# Reshaping a minibinder against an EF-hand protein

Target, an EF-hand domain-containing protein from Galerucinae: MSVEINITNGFPPDIITQFKEAFAFFDKHQTGEISTSQLGTIMRALGQNPTEKELKKITAEVDKQEFGTISFDTFINMMKCKLCTTNMVEELRESFQVLDRKSTGVISIFDLRDILTSTGDKFDDDEIEEMMKDVVLNDNDEVVYDEYINTLASK

Starting minibinder: SREERRRYREIWRRMSEDELKETLAMAQIKLAADKSWLGSDDISPTSRAKLEEIIEETEEDIAELRKLLRRKERRRRRRGGDGDDDDD

Co-folded model of the target and the binder:
Amino acid sequence: MSVEINITNGFPPDIITQFKEAFAFFDKHQTGEISTSQLGTIMRALGQNPTEKELKKITAEVDKQEFGTISFDTFINMMKCKLCTTNMVEELRESFQVLDRKSTGVISIFDLRDILTSTGDKFDDDEIEEMMKDVVLNDNDEVVYDEYINTLASK
Amino acid sequence: SREERRRYREIWRRMSEDELKETLAMAQIKLAADKSWLGSDDISPTSRAKLEEIIEETEEDIAELRKLLRRKERRRRRRGGDGDDDDD
């Protein structure tokens, strides 16, 4: 039996129902739990595309005692948080894409620093340095902003 | 939309202190980037109006995230937060 699930930006009202149906499909013995080894498969059925690194991190977060299983409530809360973070990552990426008019995938370190120091909530120098500590530069002193955004989301 | 933002606030209330800090940081950087574009000379009047609405919504989200983070910090301090376990 295949589950056809459509996840959009934001949280449509029926998305929780889709999570319940997907979980129930994989919880064939009706124990209220599924194996953590199935997380990648069920997330892809729900329209996500996690990497193996992301799956390892998610598994560690939802199964801290390493039982090898995850309850329905834990799964639902993880999916809600993941979709919320995914939406924020996409919104942030879109903001950088608008600034990146030539669609190069990069922004200079000087432009990034100028944005953070001259706009928004008026961050102080210590906050700016914290936001920029994870920046990795290419050979041209440019930030690959997709990597920067992913680093922010993965902490 | 208003309904979508209500769902996000529900999720934020269930987030850990660390998850809230990460979400807040991303919202703050997004706000700065959007305001940088708003100050650009080449933004159309229609795009400007839409961007101003997005900025206002992001400011409201930041305010809510800060409020939630302060609540978790206050609760941790009132309970005497007694974990001497090494936190990374």

The binder's first helix lies against target Phe11, Cys81 and Cys84. Its second covers a hydrophobic target surface that includes Met88, Leu92, Phe96 and Met131, bordered by charged Glu91 and Arg101. All structures and binding effects here are computed, not measured, and may be mistaken.

## Trial 1: A27I, S40E

Problem: What do A27I in helix 2 and S40E in the following loop do?

Solution: They are predicted to be harmful. Binder Ile27 packs more fully against target Met88, and Glu40 gains a salt bridge to target Arg101. However, the binder shifts and its Ile29 leaves target Leu116 and Leu152, which may outweigh those gains. The starting sequence remains the working design.

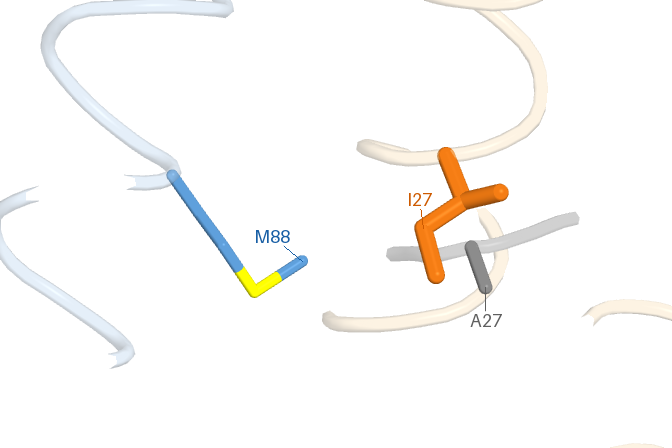
A27I beside target Met88, with the old side chain gray, the new one orange and the target blue. The close-ups each come from a single predicted structure, whose polar contacts are dashed; only those that persist from model to model count as bonds in the text.

## Trial 2: M26V, K30I

Problem: How does helix 2 respond to M26V and K30I?

Solution: The pair is predicted to be very harmful. Binder Met26 originally touches target Met88, Leu92 and Ala153, while Lys30 meets target Glu91. Afterwards, the binder cannot be placed reliably. The shorter, branched side chains may fail to reach these partners.

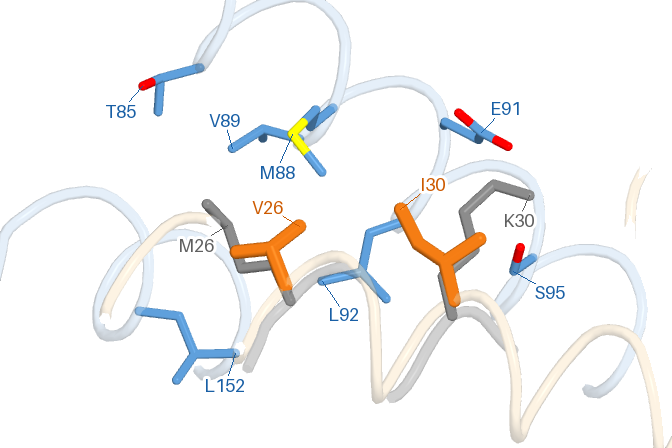
M26V and K30I with target Met88, Glu91 and Leu92.

## Trial 3: R7H, I11F, Q28M, S40V

Problem: What follows from R7H and I11F in helix 1, plus Q28M and S40V?

Solution: The set is predicted to be harmful. Binder positions 7 and 11 both lose target Phe11 as the pose shifts, suggesting a disturbed helix 1 anchor. Binder Met28 adds packing on target Glu127 and Ile128, while Val40 makes little contact.

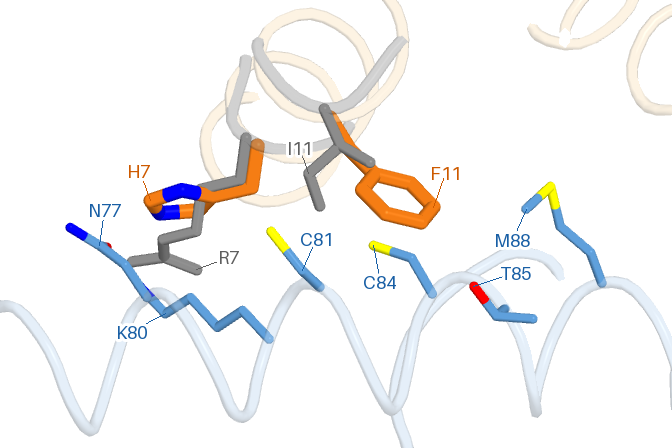
I11F and R7H near target Lys80, Cys81 and Cys84, with the old binder overlaid on the new pose.

## Trial 4: A33I, D87N

Problem: What do A33I in helix 2 and D87N in the tail do?

Solution: They are predicted to be helpful, and both enter the working design. Binder Ala33 only grazes the target, whereas Ile33 rests against target Ser95, Phe96 and Leu99. Filling this largely hydrophobic space is the likely benefit, since position 87 has no lasting contact, though neither substitution is tested alone.

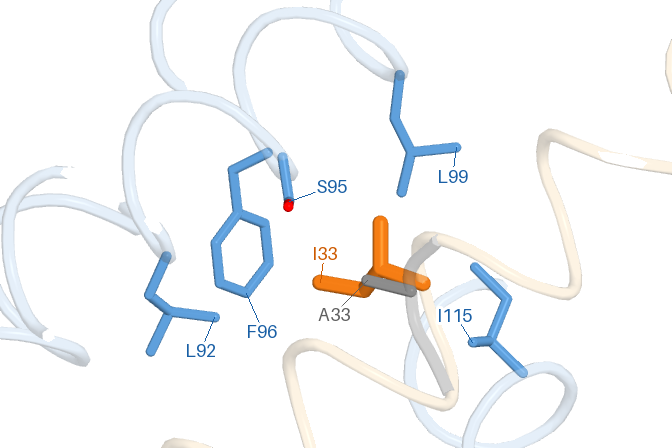
A33I among target Ser95, Phe96 and Leu99.

## Trial 5: I11L, R14H, E22S, T23E

Problem: How do I11L, R14H, E22S and T23E fare across helices 1 and 2?

Solution: They are predicted to be harmless, but bring no gain and are dropped. Binder Leu11 loses target Cys81, and His14 loses the hydrogen bond to target Asn77. New hydrogen bonds may compensate: binder Ser22 to the backbone of target Leu152, and binder Glu23 to target Thr85.

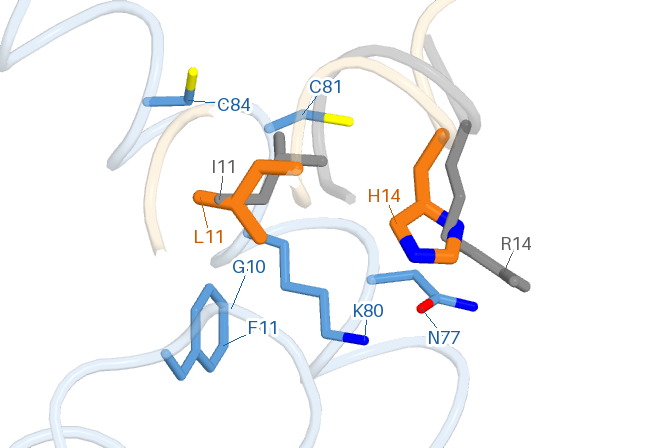
I11L and R14H near target Phe11, Asn77 and Cys81.

## Trial 6: R5L, E19M, S44D, S47A

Problem: What comes of R5L, E19M, S44D and S47A?

Solution: The predicted effect is neutral, so the working design stands. In helix 2, Met19 replaces a likely repulsion from target Glu61 with packing on target Cys81, while binder Arg14 loses packing on target Asn77. The other substituted positions make no stable contact.

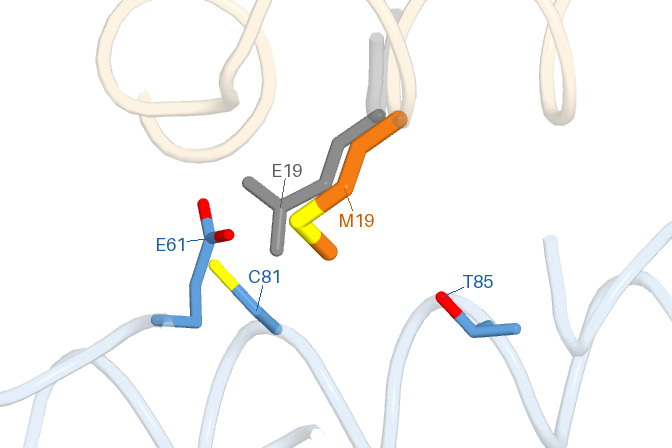
E19M with target Glu61, Cys81 and Thr85.

## Trial 7: R14Y, I33L, D42N, R66K

Problem: How does the binder fare with R14Y, I33L, D42N and R66K?

Solution: These are predicted to be harmless, and are not kept. Binder Leu33 retains isoleucine's partners and adds target Ile115. Binder positions 14, 42 and 66 give up polar bonds to target Asn77, Arg101 and Glu127, respectively. Either those bonds matter little or the extra packing offsets them.

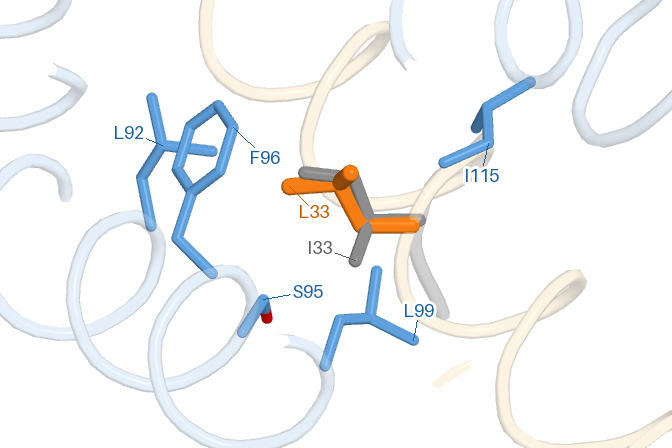
I33L among target Phe96, Leu99 and Ile115.

## Trial 8: R5Y, M15G, M26L, A32F

Problem: What happens when R5Y and M15G accompany M26L and A32F in helix 2?

Solution: The combination is predicted to be harmful. The binder sits differently: its position 26 moves from target Met88 and Leu92 to Leu99 and Ile115, and its Phe32 takes over the vacated patch. Binder Gly15 loses target Cys81. Perhaps a ring cannot fit where Ala32 meets target Ile115 and Leu116.

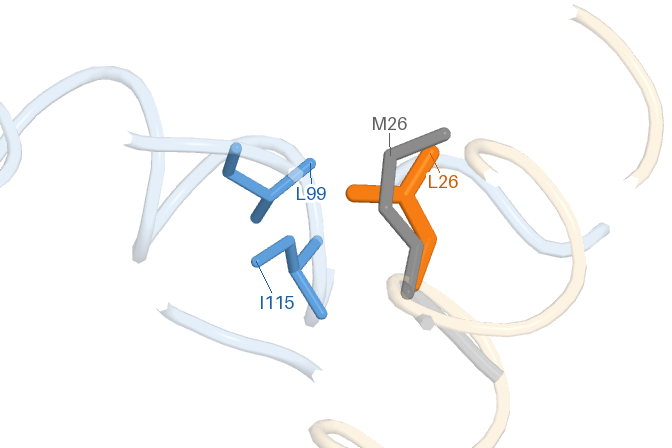
M26L near target Leu99 and Ile115, with the old binder overlaid on the new pose.

## Trial 9: E22G, Q28N

Problem: What does shortening two helix 2 side chains with E22G and Q28N do?

Solution: It is predicted to be harmless, and the working design stays unchanged. Binder Gly22 loses the salt bridge to target Lys57. Binder Asn28 loses the hydrogen bond to target Glu127 but still lies against Phe123 and Met131. These polar links appear dispensable.

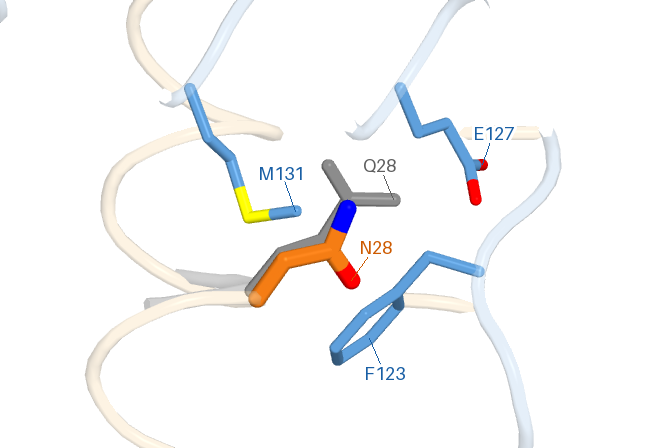
Q28N beside target Phe123, Glu127 and Met131.

## Trial 10: I29F, L31Y, D34H, E59H

Problem: What results from I29F, L31Y and D34H in helix 2, with E59H in helix 3?

Solution: A very harmful effect is predicted. Binder Phe29 keeps most of isoleucine's hydrophobic partners, and Tyr31 and His59 reach target Lys122. However, binder His34 loses the hydrogen bond to target Ser95, and Ala32 leaves target Ile115. The added bulk may unseat helix 2.

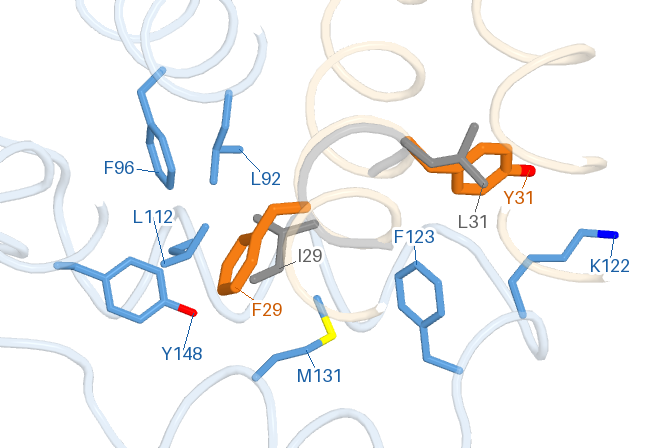
I29F and L31Y with target Leu92, Phe96, Lys122 and Phe123.

## Trial 11: I29L, K35P, L51N, R66Y

Problem: How do I29L and K35P in helix 2 fare alongside L51N and R66Y in helix 3?

Solution: They are predicted to be severely harmful. Binder Leu29 loses target Leu116 and Leu152, and Tyr66 replaces the salt bridge to target Glu127 with a hydrogen bond. Binder Pro35 and Asn51 have no regular target partners but may destabilize the fold, especially since proline disrupts helices.

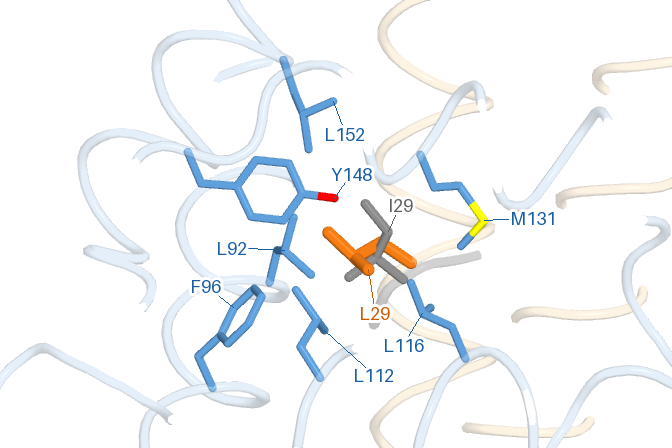
I29L among target Phe96, Leu116 and Leu152.

## Trial 12: E4N, I11W, E22V, M26V

Problem: What do E4N, I11W, E22V and M26V do in the first two helices?

Solution: Together they are predicted to be very harmful. Binder Trp11 keeps only target Lys80, perhaps being too large for isoleucine's niche. Binder Val22 loses the salt bridge to target Lys57. Binder Val26 still reaches target Met88 and Leu92, but Ile29 loses target Leu152.

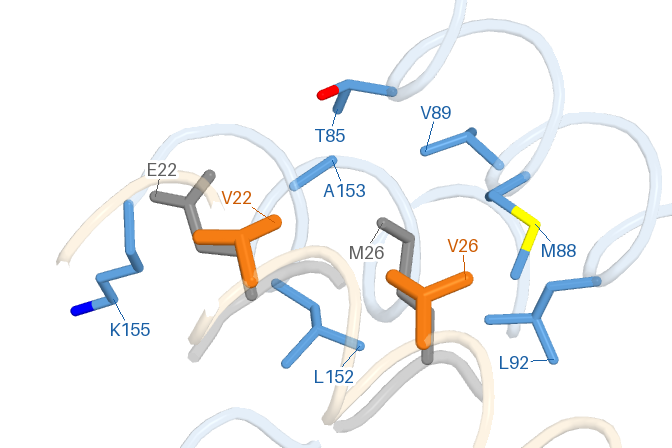
M26V and E22V near target Met88, Leu92 and Ala153.

## Trial 13: I11M, R14V, M26F, I33M

Problem: How do the same helices respond to I11M, R14V, M26F and I33M?

Solution: This set is predicted to be strongly harmful. Binder Phe26 and Met33 add target Val89 and Ile115, respectively, but binder positions 11, 14 and 29 lose target Cys84, Asn77 and Phe96. Larger neighbors may crowd Ile29 out of position.

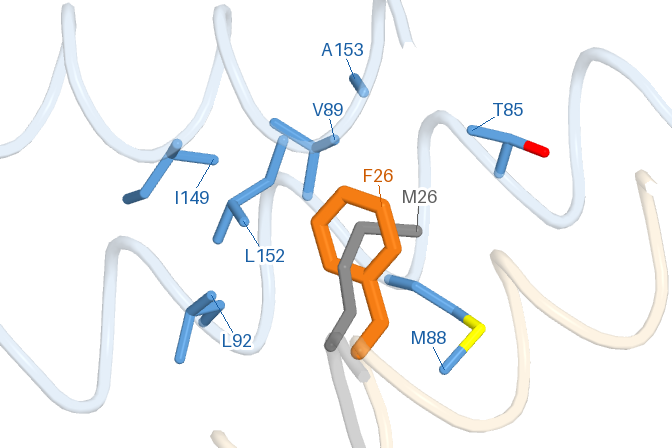
M26F among target Met88, Val89 and Leu92.

## Trial 14: M15R, L51F

Problem: What follows from M15R in the first loop and L51F in helix 3?

Solution: The predicted effect is harmful. Binder Arg15 still touches target Cys81, and Phe51 brushes target Val98. The pose shifts, separating binder Arg14 from target Asn77 and binder Met26 from target Met88. The contacts do not reveal which substitution is responsible.

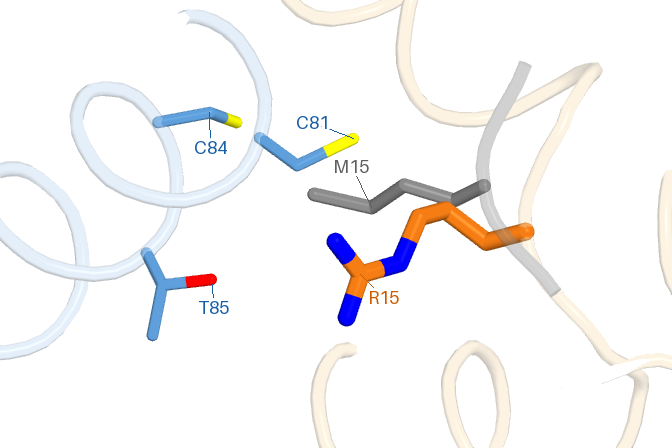
M15R beside target Cys81, Cys84 and Thr85.

## Trial 15: R14E, E22V, D34Y, I43V

Problem: What happens with R14E in helix 1, E22V and D34Y in helix 2, and I43V in a loop?

Solution: The set is predicted to be helpful and joins the working design. Binder Tyr34 trades a hydrogen bond to target Ser95 for packing, Val22 keeps target Lys155, and Lys30 gains a salt bridge to target Glu91. Yet bonds to target Asn77 and Lys57 disappear, as does packing on Leu152, and binder Val43 has no steady partner. The contacts do not clearly explain the gain.

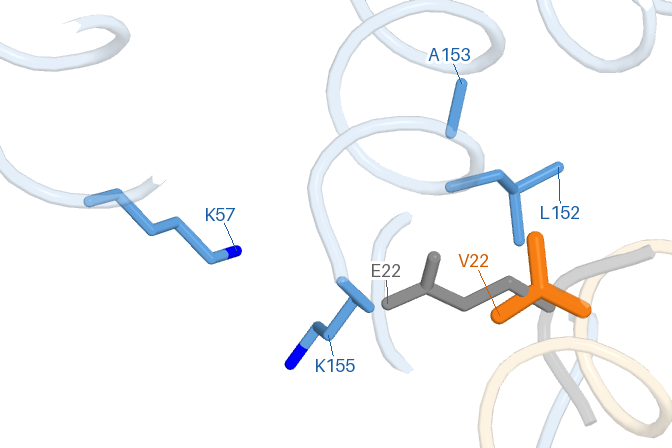
E22V with target Lys57, Leu152 and Lys155.

## Trial 16: I11S, E14D

Problem: How do I11S and E14D affect helix 1?

Solution: They are predicted to be harmful and are dropped. Binder Asp14 reaches target Cys81, but small, polar Ser11 loses target Phe11, Cys81 and Cys84. Binder Arg7 also lets go of target Phe11. A lost hydrophobic anchor is the likely cause.

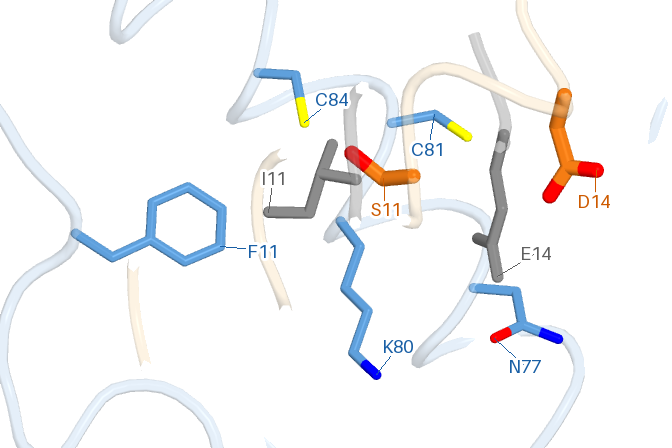
I11S and E14D near target Phe11, Lys80 and Cys81.

## What this target wants

The best design carries R14E, E22V, A33I, D34Y, I43V and D87N, and is predicted to bind far better than the start.

Final sequence: SREERRRYREIWREMSEDELKVTLAMAQIKLAIYKSWLGSDDVSPTSRAKLEEIIEETEEDIAELRKLLRRKERRRRRRGGDGDDDND

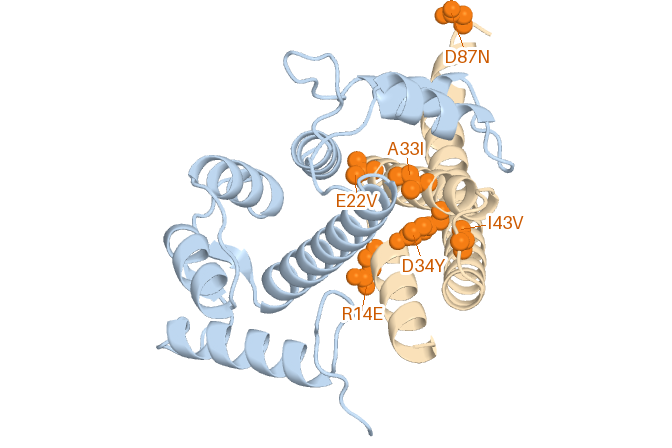
The final complex, with the target pale blue, the binder pale orange and the substituted side chains as orange spheres.

The predictions favor closely fitted hydrophobic side chains along binder helix 2: Met26 against target Met88 and Leu92, Ile29 against target Phe96, Leu116 and Met131, and small Ala32 against target Ile115. Position 33 appears to suit isoleucine or leucine, which reach target Phe96 and Leu99. In helix 1, the same two side chains suit position 11, with Arg7 alongside on target Phe11.

Polar bonds from binder positions 14, 22, 28, 42 and 66 seem more negotiable, and tyrosine is accommodated at 34. The predictions disfavor combinations with aromatic rings at 11, 26, 29 or 32, serine at 11, any tested replacement of Met26 or Ile29, or proline in helix 2. Because every substitution is tested with others, these individual preferences remain inferences.